# Fitting an antibody Fv to a DUF1573 surface

A surface rich in small and polar residues offers little hydrophobic area to bury, so a binder must replace water with well-placed hydrogen bonds and matching charges. This site on a DUF1573 domain-containing protein from Flavobacteriaceae poses that problem, with largely polar strands beside a loop of serine, glycine and cysteine. All structures and binding effects described here are computed, not measured.

Target: MKKILLVAVLSIMGVAHAQTPNANAKPATPQPAQPAQKVDGPQITFENETIDYGTIPHNADGNREFVFVNTGNKPLIIESAQGSCGCTVPTTPKDPIQPGQRGVIGVRYATDRVGQFTKNVTVRSNAVGNEIKVLTIKGNVLQAPQPERTTPVKS

Starting Fv: VH: EVQLVESGGGLVQPGGSLRLSCAASGFTIKFYTIHWVRQAPGKGLEWVASILIGGGLIYYADSVKGRFTISADTSKNTAYLQMNSLRAEDTAVYYCARNLLTESYYGEGGLGYWGQGTLVTVSS VL: DIQMTQSPSSLSASVGDRVTITCRASQSVYDELAWYQQKPGKAPKLLIYSADTLQSGVPSRFSGSRSGTDFTLTISSLQPEDFATYYCQQNEDHPYTFGQGTKVEIK

Predicted structure:
């Protein structure tokens, strides 16, 4: 069974928004435009929140990876990842992910189940405002046995 | 202590509406899945709907899709079931329940905590 | 939808008996199966989750097992407080369907 660390506390973060040149401020000091929209606290940003397996053979390799970055300014802790069904998360990072570092949420789909699928992985973390991120896997597993396999083939 | 308290049940005519509430205490509703499960008099349990508001996940049984809406208000730590176009077959005790989350399990269907139920009667 | 076929629909037993209740899923649900006990006028109570894991506070005379799509709840020595209705529920795929229930009555 996967271990779950329950997070009970949320922080409210202020956000500086992107820019227009300008300052409406007449105040004493001009300030250059700020680039980053970093959140004060840890933040999780995935490269892709959906993985489409496409159409794959029965019992094809079911392993895929969701890559993320800590786009915040504090250490990011992945507390758990859970599939919406019998999906297994083979690894989550155990150590904190430092600001700017990458991490991976692994997922394996049971490709012995024939047909179309759409399933979720719920990732829980200390990311401010994104403590729960829902990732999606989808695809279509072909029916087996395939009637045209009459000669040995590499599987 | 984890507690769930349903309210809002009552007698309503077919085609009418009711809103059920599930007031939660002892945990923050945003981080857990809340389910509605109903039981018609003398009958078995039927899953109705679920919400994980913090993850934006909402699901319905086919028998209620388009008529019922599950929602949650994190500032009140309360989930709701808005029931519209009610039918006689919607007559039941409605329970709210929360998934079980432990160090070794965080699936959706281990409903470890239940409210006392609220009766909805749909009758002419 | 995944159908859960529970059997028997009722049974009579004496205190001390070994009782088994079965639940069959219409397709694989892996270990995503829970068992509940319900007494009249009360909310259900979780007994077993993940097919064979005993919920905290539930007596060890209760156990669950899986063989393929067949699931069994066993009460090794029935006690007076165990006369109730028992339900299985799959949580592999929505809607999270229940079995029809098994009423365990005193013989």
């Amino acid at each position: 069974m996967k271990k779950i660390l329950l997070v009970a506390v949320l922080s409210i973060m202020g956000v500086a928004h992107a820019q227009t040149p300008n300052a409406n401020a007449k105040p004493a000091t001009p300030q250059p435009a700020q680039p980053a929209q970093k959140v004060d606290g840890p933040q999780i940003t995935f490269e892709n929140e959906t993985i489409d397996y496409g159409t794959i053979p029965h019992n094809a390799d079911g392993n895929r990876e969701f890559v993320f970055v800590n786009t915040g300014n504090k250490p990011l802790i992945i507390e758990s990842a859970q599939g919406s069904c019998g999906c297994t998360v083979p690894t989550t990072p155990k150590d904190p992910i430092q600001p700017g570092q990458r991490g991976v949420i692994g997922v394996r789909y049971a490709t012995d189940r024939v047909g179309q699928f759409t399933k979720n992985v719920t990732v829980r973390s200390n990311a401010v405002g994104n403590e729960i991120k829902v990732l999606t896997i989808k695809g279509n597993v072909l029916q087996a046995p395939q009637p045209e396999r009459t000669t040995p083939v590499k599987s | 202590e984890v507690q769930l308290v349903e309210s809002g049940g009552g007698l309503v005519q077919p085609g009418g509406s009711l809103r059920l509430s599930c007031a939660a205490s002892g945990f923050t509703i945003k981080f857990y899945t809340i389910h509605w499960v109903r039981q018609a008099p003398g009958k078995g349990l039927e899953w109705v709907a679920s919400i994980l508001i913090g993850g934006g996940l909402i699901y319905y049984a086919d028998s209620v899709k388009g008529r019922f809406t599950i929602s949650a208000d994190t500032s009140k730590n309360t989930a709701y079931l808005q029931m519209n176009s009610l039918r006689a077959e919607d007559t039941a005790v409605y329970y709210c329940a929360r998934n079980l989350l432990t160090e070794s399990y965080y699936g959706e269907g281990g409903l470890g905590y239940w409210g006392q139920g609220t009766l909805v009667t749909v009758s002419s | 939808d995944i159908q859960m076929t529970q059997s028997p629909s009722s049974l009579s037993a004496s205190v001390g008996d070994r009782v088994t209740i079965t639940c069959r899923a219409s397709q694989s649900v892996y270990d995503e199966l829970a068992w509940y006990q319900q007494k009249p006028g009360k909310a259900p109570k979780l007994l077993i989750y993940s097919a064979d894991t005993l919920q905290s506070g539930v007596p060890s005379r209760f156990s669950g097992s899986r063989s393929g799509t067949d699931f069994t709840l066993t009460i090794s020595s029935l006690q007076p407080e165990d006369f109730a209705t028992y339900y299985c529920q799959q949580n592999e795929d929505h809607p999270y369907t229940f079995g029809q229930g098994t009423k365990v009555e005193i013989k």

Numbering is sequential along each chain. Binder residues carry VH or VL, and unprefixed residues belong to the target. Each variant is built on the reference, the best design so far.

## 1. VH T102L and VH S104D

This variant comes out ahead in the prediction and becomes the reference. VH Ser104 has no steady contact, whereas VH Asp104, in CDR-H3, hydrogen-bonds to Gln82. VH position 102 finds no lasting partner before or after. A carboxylate plausibly suits the glutamine amide, but the Fv also adopts a different pose, so the cause is uncertain.

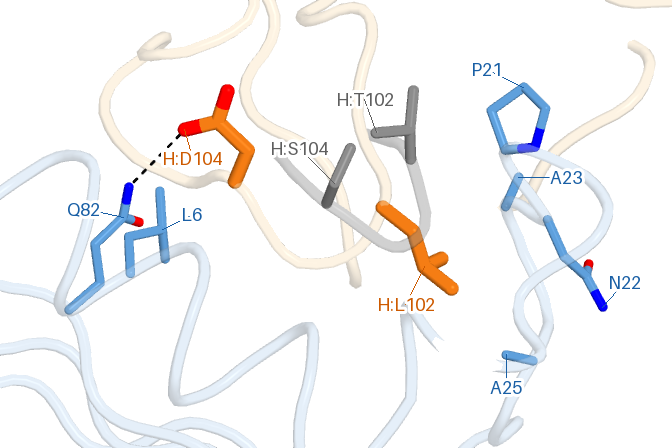
VH T102L and S104D with Gln82, the old binder overlaid on the new pose (old side chains gray, new orange, target blue). Here and below, any dashes link polar atoms that lie close in one sampled model; the text follows the consensus of the predictions, so the two can differ.

## 2. VH Y106H and VH E108D

The pair is expected to reduce affinity sharply and is dropped. VH Tyr106 lies against Gln82, Gly83, Ser84 and Thr122, hydrogen-bonding to the last; histidine only grazes the first two. Shortening VH Glu108 removes its hydrogen bond to Gln82, and the pose shifts. Either loss could matter.

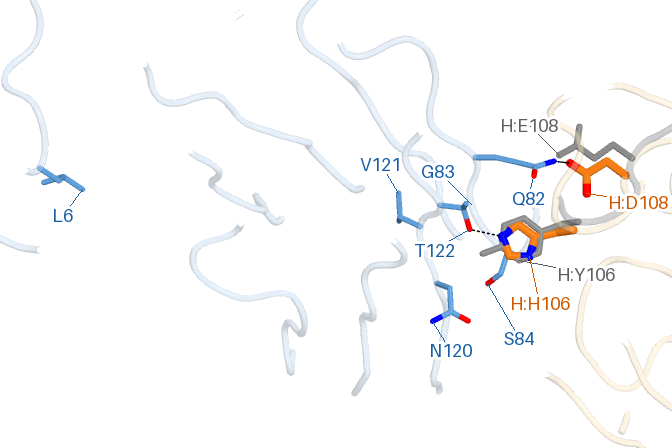
VH Y106H and E108D with Gln82, Gly83 and Thr122.

## 3. VH E108R and VL D31N

These edits are predicted to stabilize the complex, and both carry forward. VH Arg108 trades glutamate's bond to Gln82 for hydrogen bonds to the backbone of Gly83 and Cys85, and rests against Cys85. Arginine can donate to backbone carbonyls, which glutamate cannot. That is the likelier explanation, since VL position 31 makes no steady contact, although the pose also shifts.

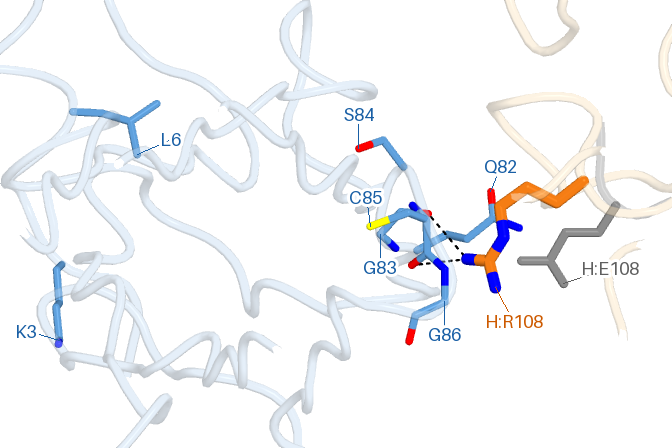
VH E108R with Gln82, Gly83 and Cys85.

## 4. VH Y106F and VH R108K

Predicted affinity is about unchanged, and the reference stays. Phenylalanine keeps the ring's packing and the main-chain bond to Gln82 but loses the hydrogen bonds to Thr122. Lysine only brushes the stretch that arginine engages. Those bonds may be dispensable, or offset by rearranged contacts at Ser80 and Ile132.

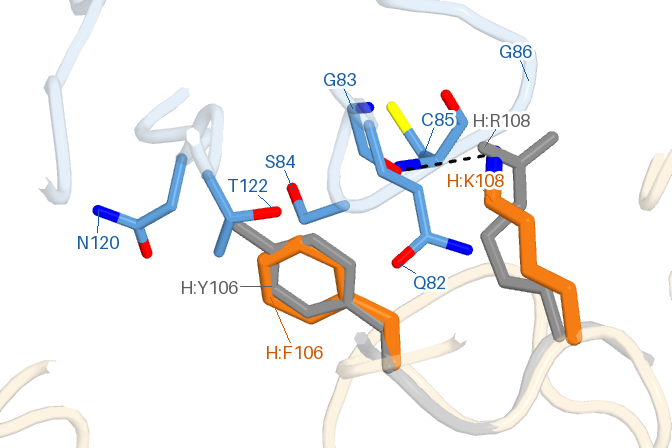
VH Y106F and R108K with Gln82, Cys85 and Thr122.

## 5. VH E103A and VH D104S

This variant falls far behind in the prediction and is discarded. In the reference, VH Glu103 rests on Ser80 and VH Asp104 bonds to Gln82. Removing both carboxylates may loosen CDR-H3 from that strand, but no reliable pose emerges to show it.

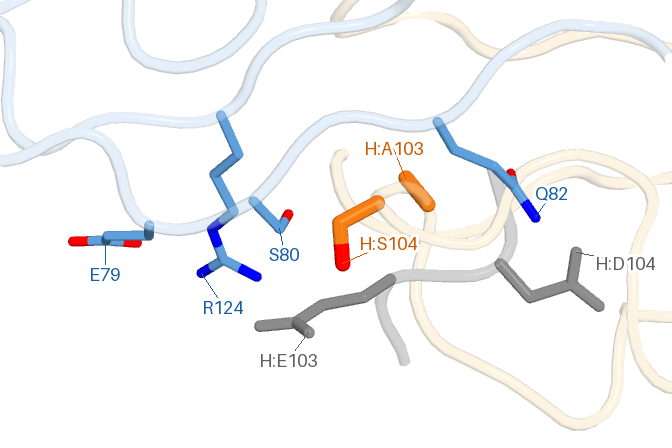
VH E103A and D104S overlaid on the reference pose, with Ser80 and Gln82.

## 6. VH Y59E and VH L102Y

Together these edits are expected to hurt, so neither is kept. VH Tyr59, in CDR-H2, hydrogen-bonds to Asn120, which the shorter glutamate hardly reaches. VH Tyr102 packs against and bonds to Arg124, which leucine only skims. That gain apparently cannot offset the lost bond and a new approach of VH Glu103 to the like-charged Glu79.

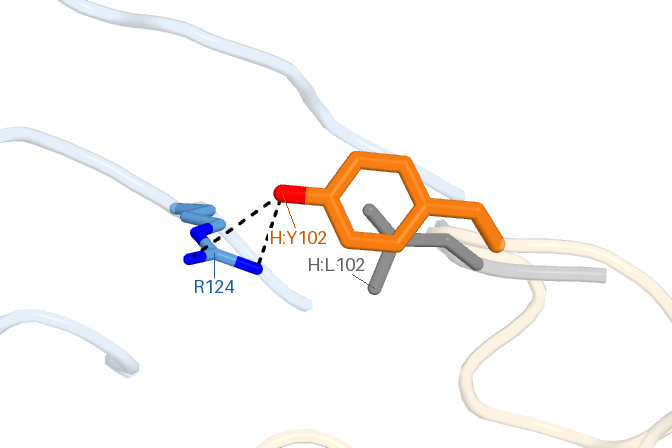
VH L102Y with Arg124, the old binder overlaid on the new pose.

## 7. VH E103D and VH Y106W

The combination is predicted to destabilize the complex greatly and is set aside. VH Asp103 gains a hydrogen bond to Ser80 and a salt bridge to Arg124. Tryptophan, however, loses tyrosine's packing on Gly83 and Thr122, while VH Phe31 leaves Arg124 and VH Tyr105 loses its bond to Ser80. The larger ring may disturb its neighbours' fit.

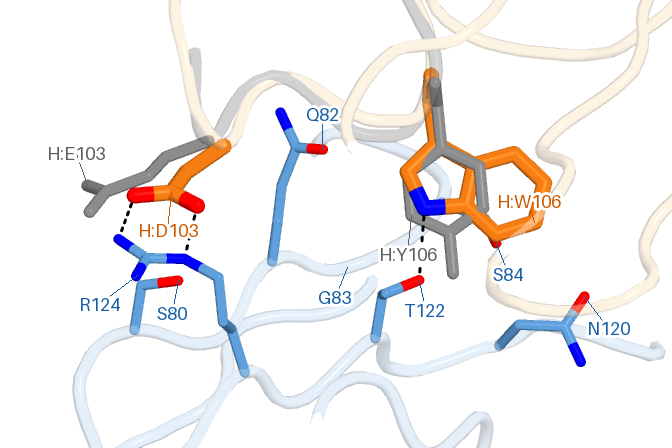
VH E103D and Y106W with Ser80, Thr122 and Arg124.

## 8. VH Y106N and VL D93N

The prediction puts this variant level with the reference, which stays. VH Asn106 gives up most of the ring's packing but hydrogen-bonds to Gln82 through both side chain and backbone. VL Asn93 turns a salt bridge with Lys119 into a hydrogen bond. Small amides seem adequate when they keep a polar partner.

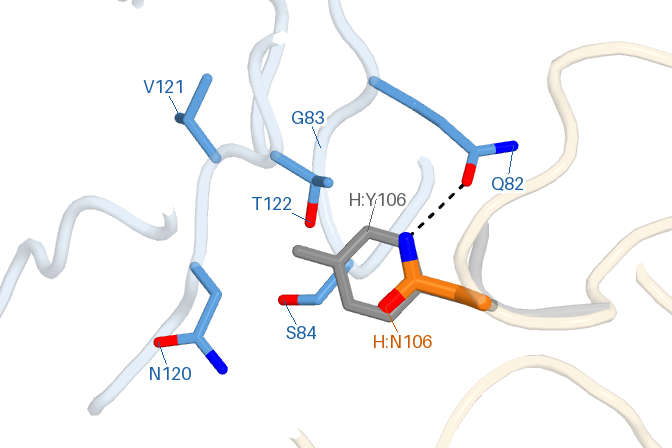
VH Y106N with Gln82, Ser84 and Thr122.

## 9. VH F31K and VH R108G

A large reduction in affinity is expected, and the edits are dropped. VH Phe31, in CDR-H1, covers Arg124 and Ile132; lysine makes no steady contact, perhaps repelled by Arg124. Glycine loses VH Arg108's hold on Gly83 and Cys85. The pose shifts, and the salt bridge from VH Lys30 to Glu131 also breaks.

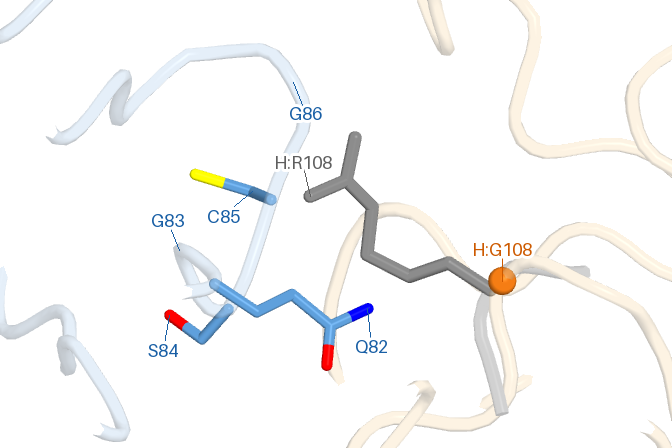
VH R108G with Gly83, Ser84 and Cys85.

## 10. VH G54F and VL E92L

This pair comes out far behind in the prediction, leaving the reference unchanged. VH Phe54 packs against Ile132, which glycine scarcely meets. VL Leu92 still contacts Gly86 but lacks glutamate's salt bridge to Arg113 and its packing on Cys85. Added hydrophobic contact seems a poor trade for charge pairing, though the pose shifts and other contacts go too.

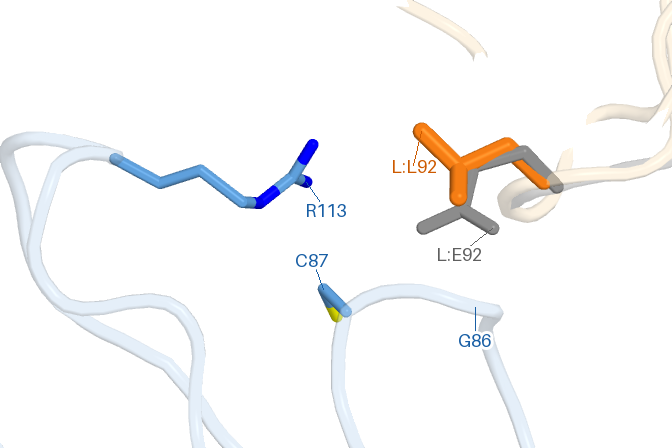
VL E92L with Gly86 and Arg113, the old binder overlaid on the new pose.

## 11. VH D104W and VH Y106M

These edits are expected to hurt badly and are not retained. Tryptophan merely grazes Gln82 where aspartate forms a hydrogen bond, and methionine keeps none of tyrosine's steady contacts. Largely nonpolar side chains probably cannot satisfy this patch of amides and hydroxyls.

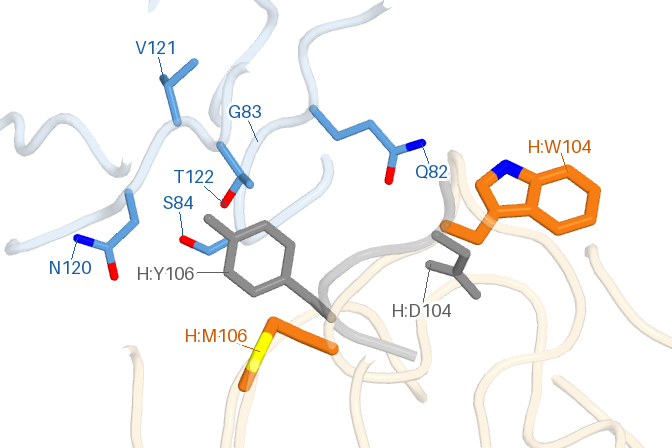
VH D104W and Y106M with Gln82, Ser84 and Thr122.

## 12. VH L52K and VH L102Y

Strong destabilization is predicted, so the reference stands. VH Leu52 originally sits against Thr122, and VH Leu102 lightly touches Arg124. Burying lysine's charge could be costly, but the variant's pose is too uncertain for contacts to explain the result.

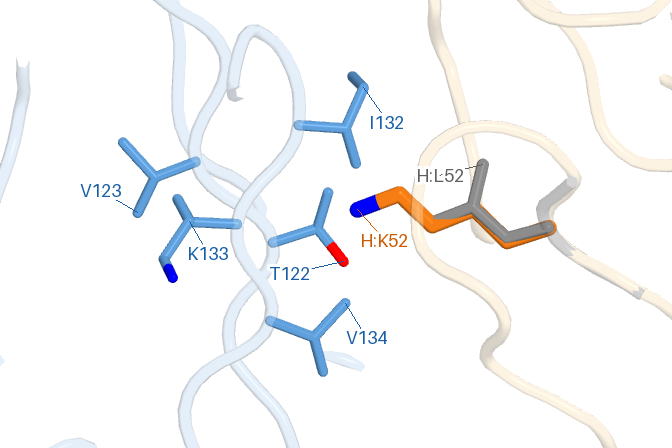
VH L52K overlaid on the reference pose, with Thr122, Ile132 and Val134.

## 13. VH Y106Q and VL D93Y

The edits are expected to reduce affinity greatly and are discarded. They remove the ring spanning Gln82 and Thr122 and the charge paired with Lys119. With no dependable pose, new contacts are unknown. Asparagine is tolerated at both positions, so size or shape may matter more than those losses.

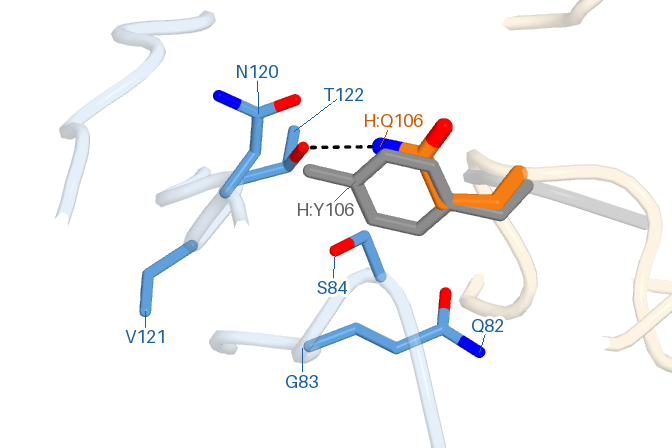
VH Y106Q with Gln82, Asn120 and Thr122.

## 14. VH Y106H and VL E92D

This pair is expected to enhance affinity and gives the new reference. VH His106 keeps hydrogen bonds to Gln82 and Thr122 while packing over a smaller patch than tyrosine. VL Asp92 preserves glutamate's contacts with Cys85, Gly86 and Arg113 using a shorter side chain. The contacts do not clearly explain the gain. Histidine also appears in variant 2, with a different partner edit and an acid at VH position 108, so its fit probably depends on context.

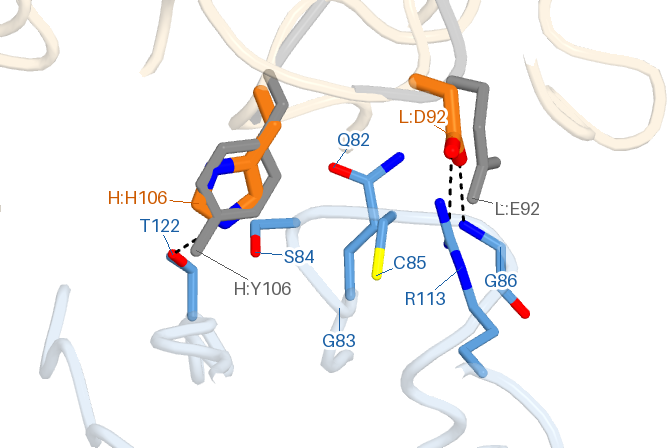
VH Y106H and VL E92D with Gln82, Arg113 and Thr122.

## 15. VH G107T and VH R108D

The variant comes out behind in the prediction and is not kept. VH Thr107 adds packing on Cys85 that glycine lacks, but VH Asp108 cannot donate arginine's hydrogen bonds to the target backbone. The pose shifts and VH Asp104 loses its bond to Gln82; these losses likely outweigh the new packing.

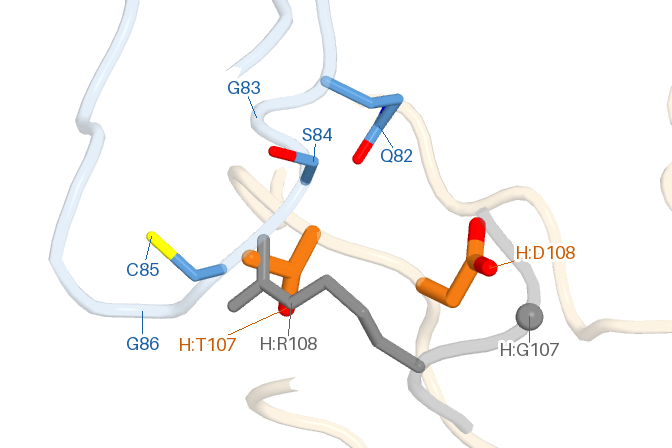
VH G107T and R108D with Gln82, Gly83 and Cys85.

## What the predictions favor

The best design is variant 14, far ahead of the start in the prediction and with a confidently modelled interface. It carries VH T102L, S104D, Y106H and E108R, plus VL D31N and E92D.

Final Fv: VH: EVQLVESGGGLVQPGGSLRLSCAASGFTIKFYTIHWVRQAPGKGLEWVASILIGGGLIYYADSVKGRFTISADTSKNTAYLQMNSLRAEDTAVYYCARNLLLEDYHGRGGLGYWGQGTLVTVSS VL: DIQMTQSPSSLSASVGDRVTITCRASQSVYNELAWYQQKPGKAPKLLIYSADTLQSGVPSRFSGSRSGTDFTLTISSLQPEDFATYYCQQNDDHPYTFGQGTKVEIK

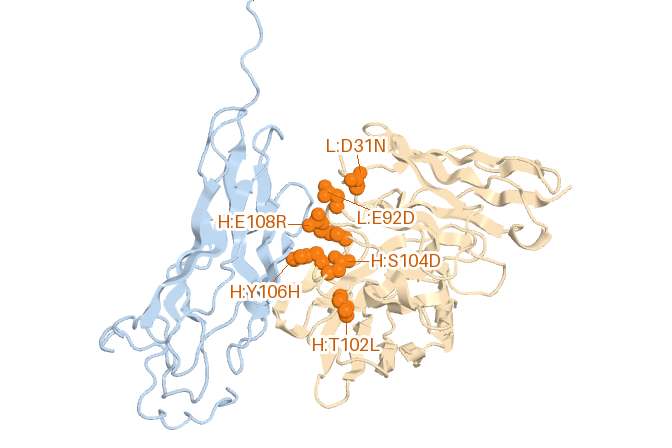
The final complex, target pale blue and binder pale orange, with side chains that differ from the start as orange spheres.

Because edits come in pairs, individual preferences are inferences. The predictions favor a polar CDR-H3: VH Asp104 facing Gln82, VH Glu103 and VH Tyr105 at Ser80, and a long cationic donor at VH position 108 for the backbone around Cys85. VH position 106 suits histidine or tyrosine and tolerates phenylalanine or asparagine.

Around this core, they favor hydrophobic VH Phe31 on Arg124 and Ile132, VH Leu57 on Val134, and VH Tyr59 bonded to Asn120. Charge pairs complete the interface: VH Lys30 with Glu131, VL Asp92 with Arg113, and VL Asp93 with Lys119, where a neutral amide also serves.

The predictions discourage an acid or glycine at VH position 108, lysine at VH positions 31 and 52, and tryptophan, methionine or glutamine at VH position 106. They also disfavor replacing the interface carboxylates with bulky, largely nonpolar side chains.